User: The target is the plasmid stabilization system protein from Pseudomonas.

Target sequence: MNTFALRFTEVAQQSLEDQVEHLAVYQGFSSAAQRIDSLIDAIQDKLLSTPLGYPVSPQLSELGVLHYRELNTDGYRIFYEVMDSDGINDIAVLLVLGGKQSVEQALIRYCLLQPM

Starting minibinder: DEFERMFGRFARLIEDLVRGWVRRLLEEGEITPEEAEAFAADFYRNMPEFHRYYRAKYDAEERRRQ

Modelled complex:
């Protein structure tokens, strides 16, 4: 029986907080937070139900990076990894991007040009 | 520790992406090998600060949960 644990990296959590901030400009904080909470629930439900059910990321594949999968739901792209070997069964959500954000912009924001 | 495991997985993703991005630019003739080396050096120079930033964020969140 394969029981997967699902976890979000700190950067994935930061990217979700950033999505709340972006949405709040247009629909207020309470509404934005509710949408992102619903997204988190959907990510958990979908990935725990079918960890391998979503394709290797097309955007990452263009860079020759073939080990990470991409779930697309509710207008967001969720980059994740599944570890299923040697008794380890986990799902790591590594990064969440909006439909308009590129992987290159994410590298700049979260890895090269972080605040302070 | 859970933070170190999860940060390590994220760091591997970023290393893979940087490597792939640099390879593409080299193959397309958009950068020189010297420029590619400089990009790699910047990545490794920034990673310890990156680690410290996210470690602090994680530790603060753990204190709130306690």
């Amino acid at each position: 029986m394969n029981t997967f644990a699902l976890r979000f990296t700190e950067v994935a959590q930061q990217s979700l907080e950033d999505q709340v901030e972006h949405l709040a400009v247009y629909q207020g904080f309470s509404s934005a937070a509710q949408r992102i909470d619903s997204l988190i629930d959907a990510i958990q439900d979908k990935l725990l139900s079918t960890p391998l059910g979503y394709p290797v990321s097309p955007q990452l594949s263009e860079l020759g990076v073939l080990h990470y999968r991409e779930l697309n739901t509710d207008g967001y792209r969720i980059f994740y990894e599944v570890m299923d070997s040697d008794g380890i069964n986990d799902i790591a959500v590594l990064l969440v991007l909006g439909g308009k954000q590129s992987v290159e912009q994410a590298l700049i924001r979260y890895c090269l040009l972080q605040p302070m | 520790d859970e933070f170190e495991r999860m940060f390590g997985r994220f760091a591997r993703l970023i290393e893979d992406l940087v490597r792939g991005w640099v390879r593409r630019l080299l193959e397309e003739g958009e950068i020189t090998p010297e420029e590619a080396e400089a990009f790699a050096a910047d990545f490794y120079r920034n990673m310890p600060e990156f680690h410290r930033y996210y470690r602090a964020k994680y530790d603060a969140e753990e204190r709130r949960r306690q």

All structures and effects on binding discussed here are predictions, not measurements. What happens when the binder takes R12V and K57N together?

Advisor: Predicted affinity falls. The binder's R12 only grazes target Y68, but K57, on the second helix, makes a hydrogen bond to target Q14 and a salt bridge to E17. Asparagine is shorter and uncharged, so losing that bridge is a plausible cost. The variant cannot be placed reliably on the target, however, and neither change is tested alone. The starting design remains the baseline.

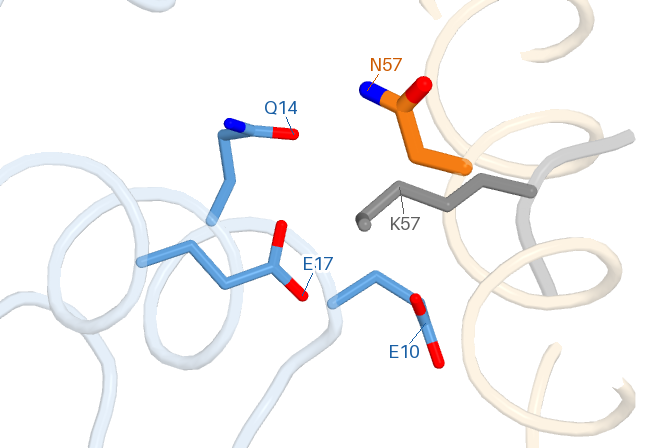
K57N is overlaid on the baseline pose near target E10, Q14 and E17, with the old side chain gray, the new one orange and target residues blue. These views use one predicted model apiece and draw its polar contacts as dashes; the description keeps to bonds found in a majority of the models.

User: What about D16Q with Y54D?

Advisor: This pair is predicted to impair binding severely. In the baseline, the binder's D16 lies against target V65 and hydrogen-bonds to Y68, while its Y54 rests on target E10, V11 and Q14. No dependable complex emerges for the variant. Aspartate at 54 would remove the ring and put a negative charge beside E10, though D16Q may share the blame.

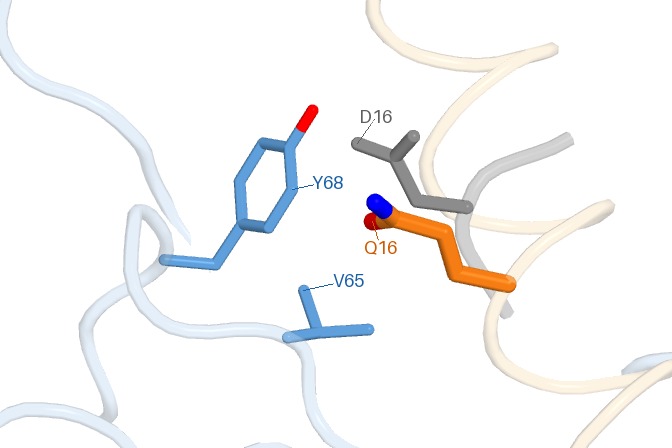
D16Q is shown with target V65 and Y68.

User: How does L17I fare?

Advisor: Predicted affinity rises, and L17I joins the baseline. On the binder's first helix, L17 sits in a hydrophobic patch formed by target L60, V65, V103 and L107. Isoleucine keeps L60, V103 and L107 but lets go of V65. It has the same size and branches closer to the backbone, which may fit the patch better, but the contacts alone do not explain the gain.

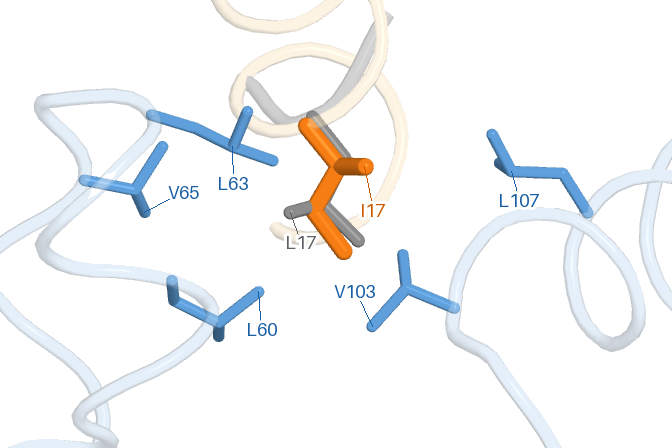
L17I appears among target L60, L63, V65, V103 and L107.

User: And I14F, a helical turn away?

Advisor: Predicted binding is essentially unchanged, so I14 stays. The isoleucine touches target L107 and C111. Phenylalanine keeps both and also reaches L95, A106 and Y110, while the binder's R9 gains contact with target E81 and A92. There seems to be room for a ring here, but the wider contact brings no clear advantage.

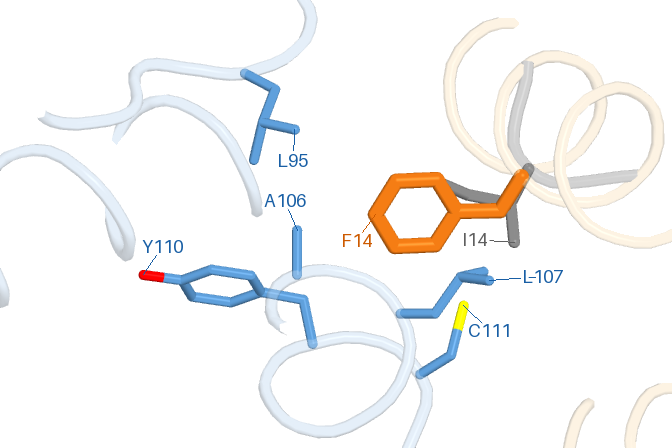
I14F is drawn with target L95, A106, L107, Y110 and C111.

User: What does V18D do?

Advisor: It lowers predicted affinity sharply. The binder's V18 leans against target L107, and with aspartate there the binding arrangement becomes uncertain. A likely reason is that a carboxylate pressed against leucine must shed water without finding a polar partner in return.

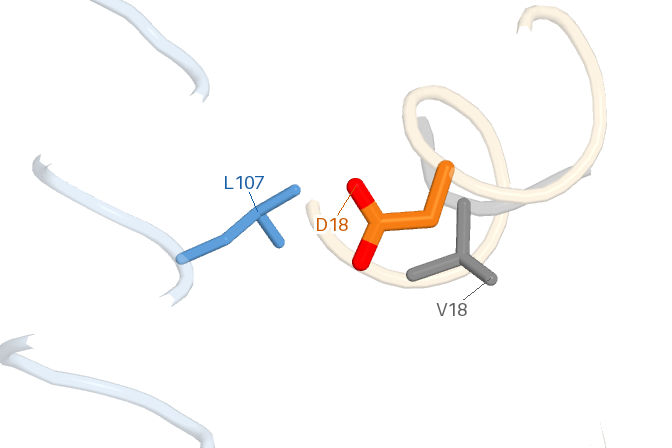
V18D is superimposed on the baseline pose beside target L107.

User: What is the effect of R24W?

Advisor: Predicted affinity holds about level, and the baseline keeps R24. Arginine and tryptophan each only brush target L63. That suggests a position at the rim of the interface, where a large aromatic group finds little to cover.

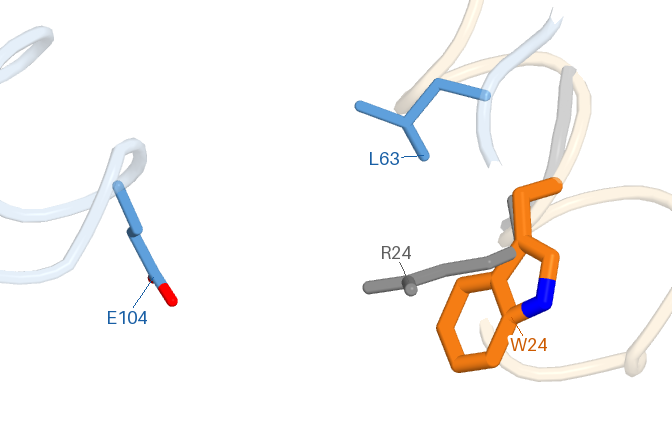
R24W is shown near target L63 and E104.

User: How about M6Q together with Y58R?

Advisor: Together they are predicted to impair binding. The binder's M6 lies across target R7, T9 and A92, and its Y58 lies against target E10. Glutamine would make the first contact more polar, and arginine would replace the flat ring at the second, although its charge could suit E10. Without a trustworthy model of this complex or separate variants, the cost cannot be assigned to either change.

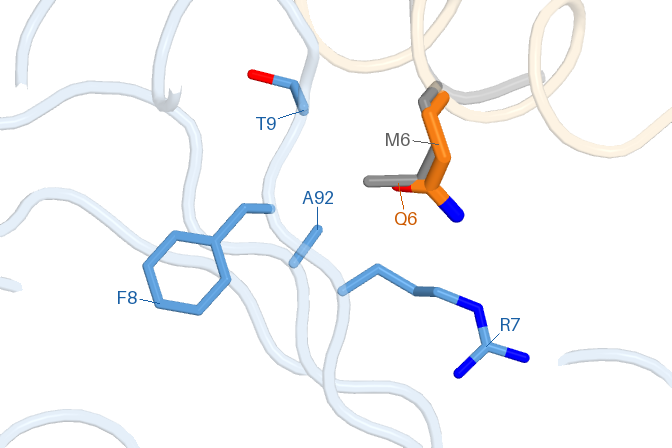
M6Q appears alongside target R7, F8, T9 and A92.

User: What happens with F50P?

Advisor: Predicted affinity falls steeply. From the binder's second helix, F50 nestles against target V11, Y110 and C111. Proline removes the aromatic ring and lacks the backbone hydrogen that a helix uses for bonding, so it may damage both the contact and the helix. Where the variant would sit is unclear.

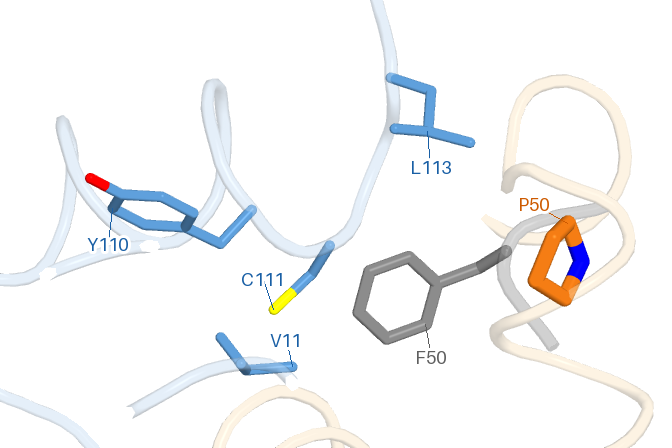
F50P is laid onto the baseline pose with target V11, Y110, C111 and L113.

User: And F3R, near the binder's N-terminus?

Advisor: The change is predicted to impair binding. F3 rests against target E10, so arginine might seem a natural partner, yet the variant has no well-defined placement. Perhaps the ring's broad contact with the glutamate's carbon chain is worth more than an exposed charge pair.

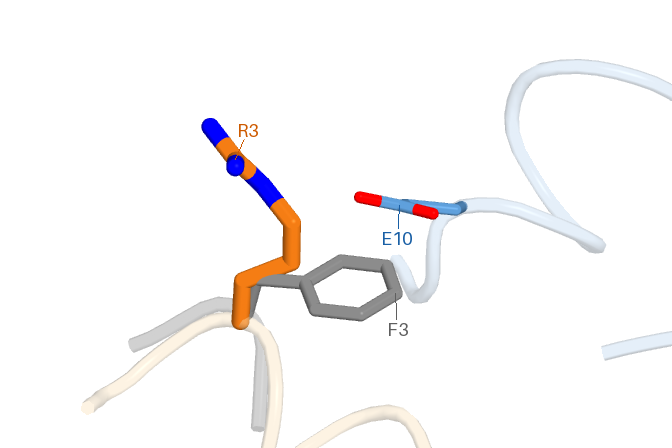
F3R is drawn next to target E10.

User: What does Y54H give?

Advisor: About the same predicted affinity, so Y54 is retained. Histidine preserves the contacts with target E10 and V11 but loses Q14, while elsewhere the binder's R9 settles against target E81. A smaller ring apparently does most of the tyrosine's job.

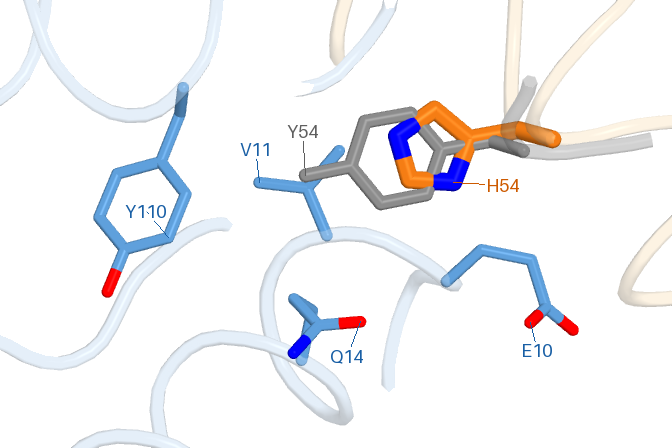
Y54H is shown with target E10, V11, Q14 and Y110.

User: How do F50D and Y58A behave together?

Advisor: They are predicted to impair binding greatly, and no reliable bound arrangement results. Aspartate would put a charge where the binder's F50 meets the largely nonpolar target V11, Y110 and C111, and alanine would strip away the ring that touches target E10. Both variants that replace F50 fare very poorly, which is consistent with an important role, but this one cannot separate it from Y58.

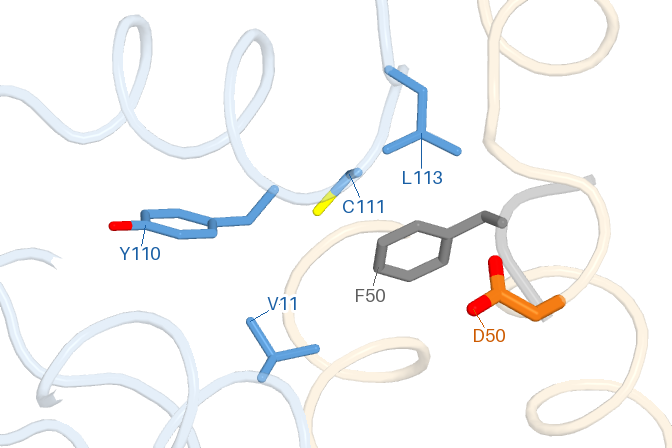
F50D is overlaid on the baseline pose among target V11, Y110, C111 and L113.

User: What about G20L?

Advisor: Predicted affinity drops. The binder's G20 makes only glancing contact with target L63, and leucine might be expected to fill the gap. Instead, the variant's position on the target becomes doubtful. Its branched side chain may fit awkwardly, but there are no dependable contacts to confirm that.

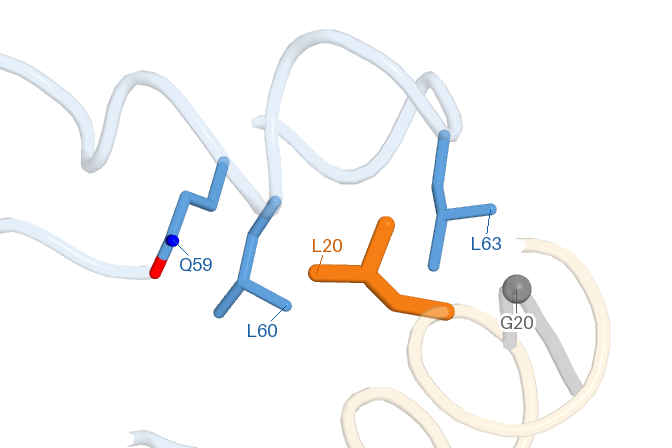
G20L appears near target Q59, L60 and L63.

User: What is the result of L13F?

Advisor: Predicted affinity rises substantially, and the baseline now carries L13F along with L17I. The binder's L13 touches target Y68 and L94, with a backbone hydrogen bond to Y68. Phenylalanine still meets both residues and extends to F79 and L95, probably filling a hydrophobic, partly aromatic pocket that leucine leaves underfilled. The backbone hydrogen bond is no longer seen. Nearby, binder R9 gains contact with target A92, while binder F10 and D16 lose target C111 and V65, respectively.

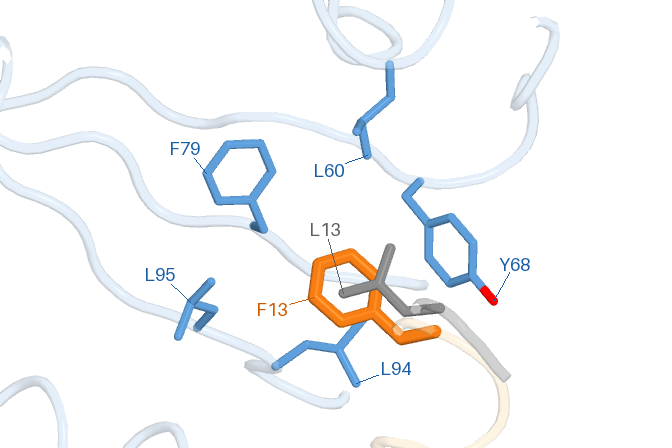
L13F is drawn among target L60, Y68, F79, L94 and L95.

User: On that baseline, what does G20Q do?

Advisor: It leaves predicted binding much as it is, so G20 stays. Where glycine skims target L63, glutamine lies against L63 and V65. The binder's F10 also regains target C111, and its R24 closes on L63. Bulk alone therefore seems unlikely to explain the G20L result. Shape or polarity may matter, though the two variants also start from different baselines.

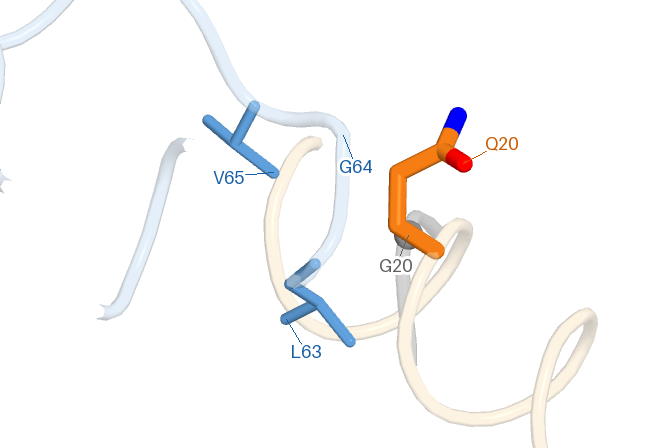
G20Q is shown beside target L63, G64 and V65.

User: And Y54K?

Advisor: Lysine here is predicted to impair binding. Tyrosine covers target E10, V11 and Q14, whereas lysine just grazes V11 and Q14. Its binder neighbors lose contacts too: K57 gives up target Q14 and the salt bridge to E17, and Y58 leaves target E10. Since histidine is tolerated, a ring at 54 may help seat this stretch of helix in a way that a complementary charge does not.

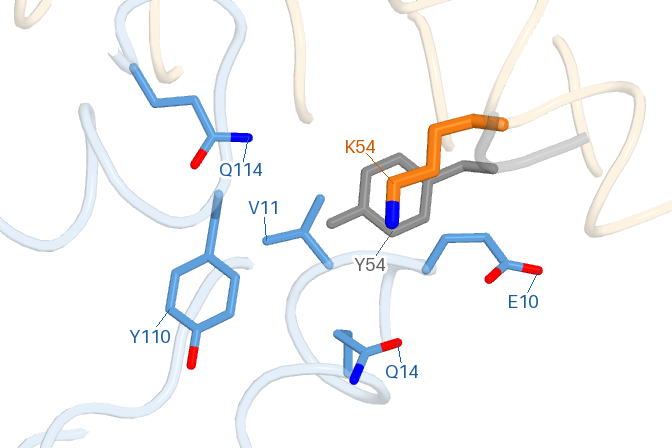
Y54K appears with target E10, V11, Q14, Y110 and Q114.

User: What happens with D16L and F39L together?

Advisor: The pair is predicted to improve binding, and both changes enter the baseline. The binder's D16 touches and hydrogen-bonds to target Y68, whereas L16 makes a nonpolar contact with target V65. On the second helix, F39 has no consistent target partner, but L39 meets M116, and binder N46 gains a hydrogen bond to the backbone of target L112. In exchange, binder R9 loses target M83 and A92, and binder I17 loses target V103. The new hydrophobic contacts may outweigh those losses, but neither change can be credited alone.

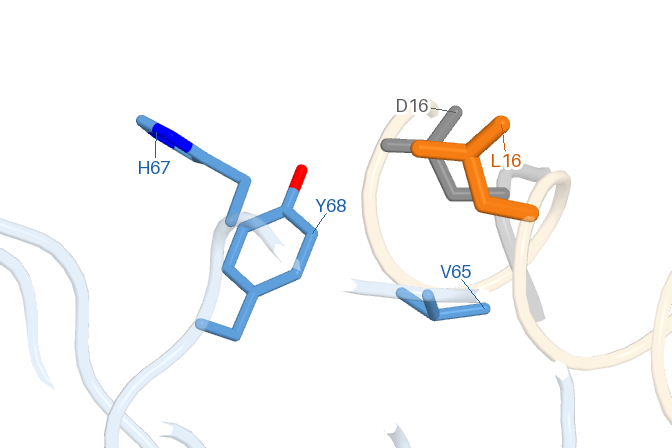
D16L is drawn with target V65, H67 and Y68.

User: Which design ranks best overall?

Advisor: The one combining L13F, D16L, L17I and F39L. Its predicted affinity is far above that of the start, and its interface is modelled with confidence.

Final sequence: DEFERMFGRFARFIELIVRGWVRRLLEEGEITPEEAEALAADFYRNMPEFHRYYRAKYDAEERRRQ

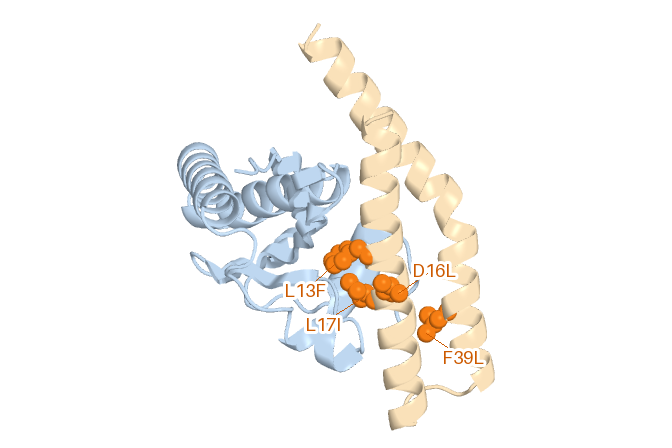
The whole final complex shows the target in pale blue and the binder in pale orange, with side chains that differ from the start as orange spheres.

User: What does this target want from a binder?

Advisor: The predictions favor a well-fitted hydrophobic face on the first helix. The clearest preference is for phenylalanine at binder position 13, against target Y68, F79, L94 and L95. Isoleucine is favored over leucine at 17, facing target L60 and L107, while position 14 accepts isoleucine or phenylalanine beside target L107 and C111. Leucines at 16 and 39, reaching target V65 and M116, are favored as a pair.

On the second helix, the predictions support keeping F50 against target V11, Y110 and C111, and a ring at 54, either tyrosine or histidine, over target E10 and V11. Binder F3 is also preferred to arginine beside E10. Around this core, the best design has salt bridges from binder E2 to target R7, from R9 to target E81 and D90, and from K57 to target E10 and E17. No variant isolates their value, or that of the binder's M6 and Y58.

The predictions disfavor aspartate at 18, proline at 50, lysine at 54 and leucine at 20, and probably aspartate at 50 or 54, which appears only in paired changes. Extra bulk or contact, as with F14, Q20 or W24, brings no predicted gain by itself. Above all, they favor matching nonpolar side chains to the target's hydrophobic patches and keeping the binder's interface rings, even where a nearby acidic residue seems to invite a positive charge.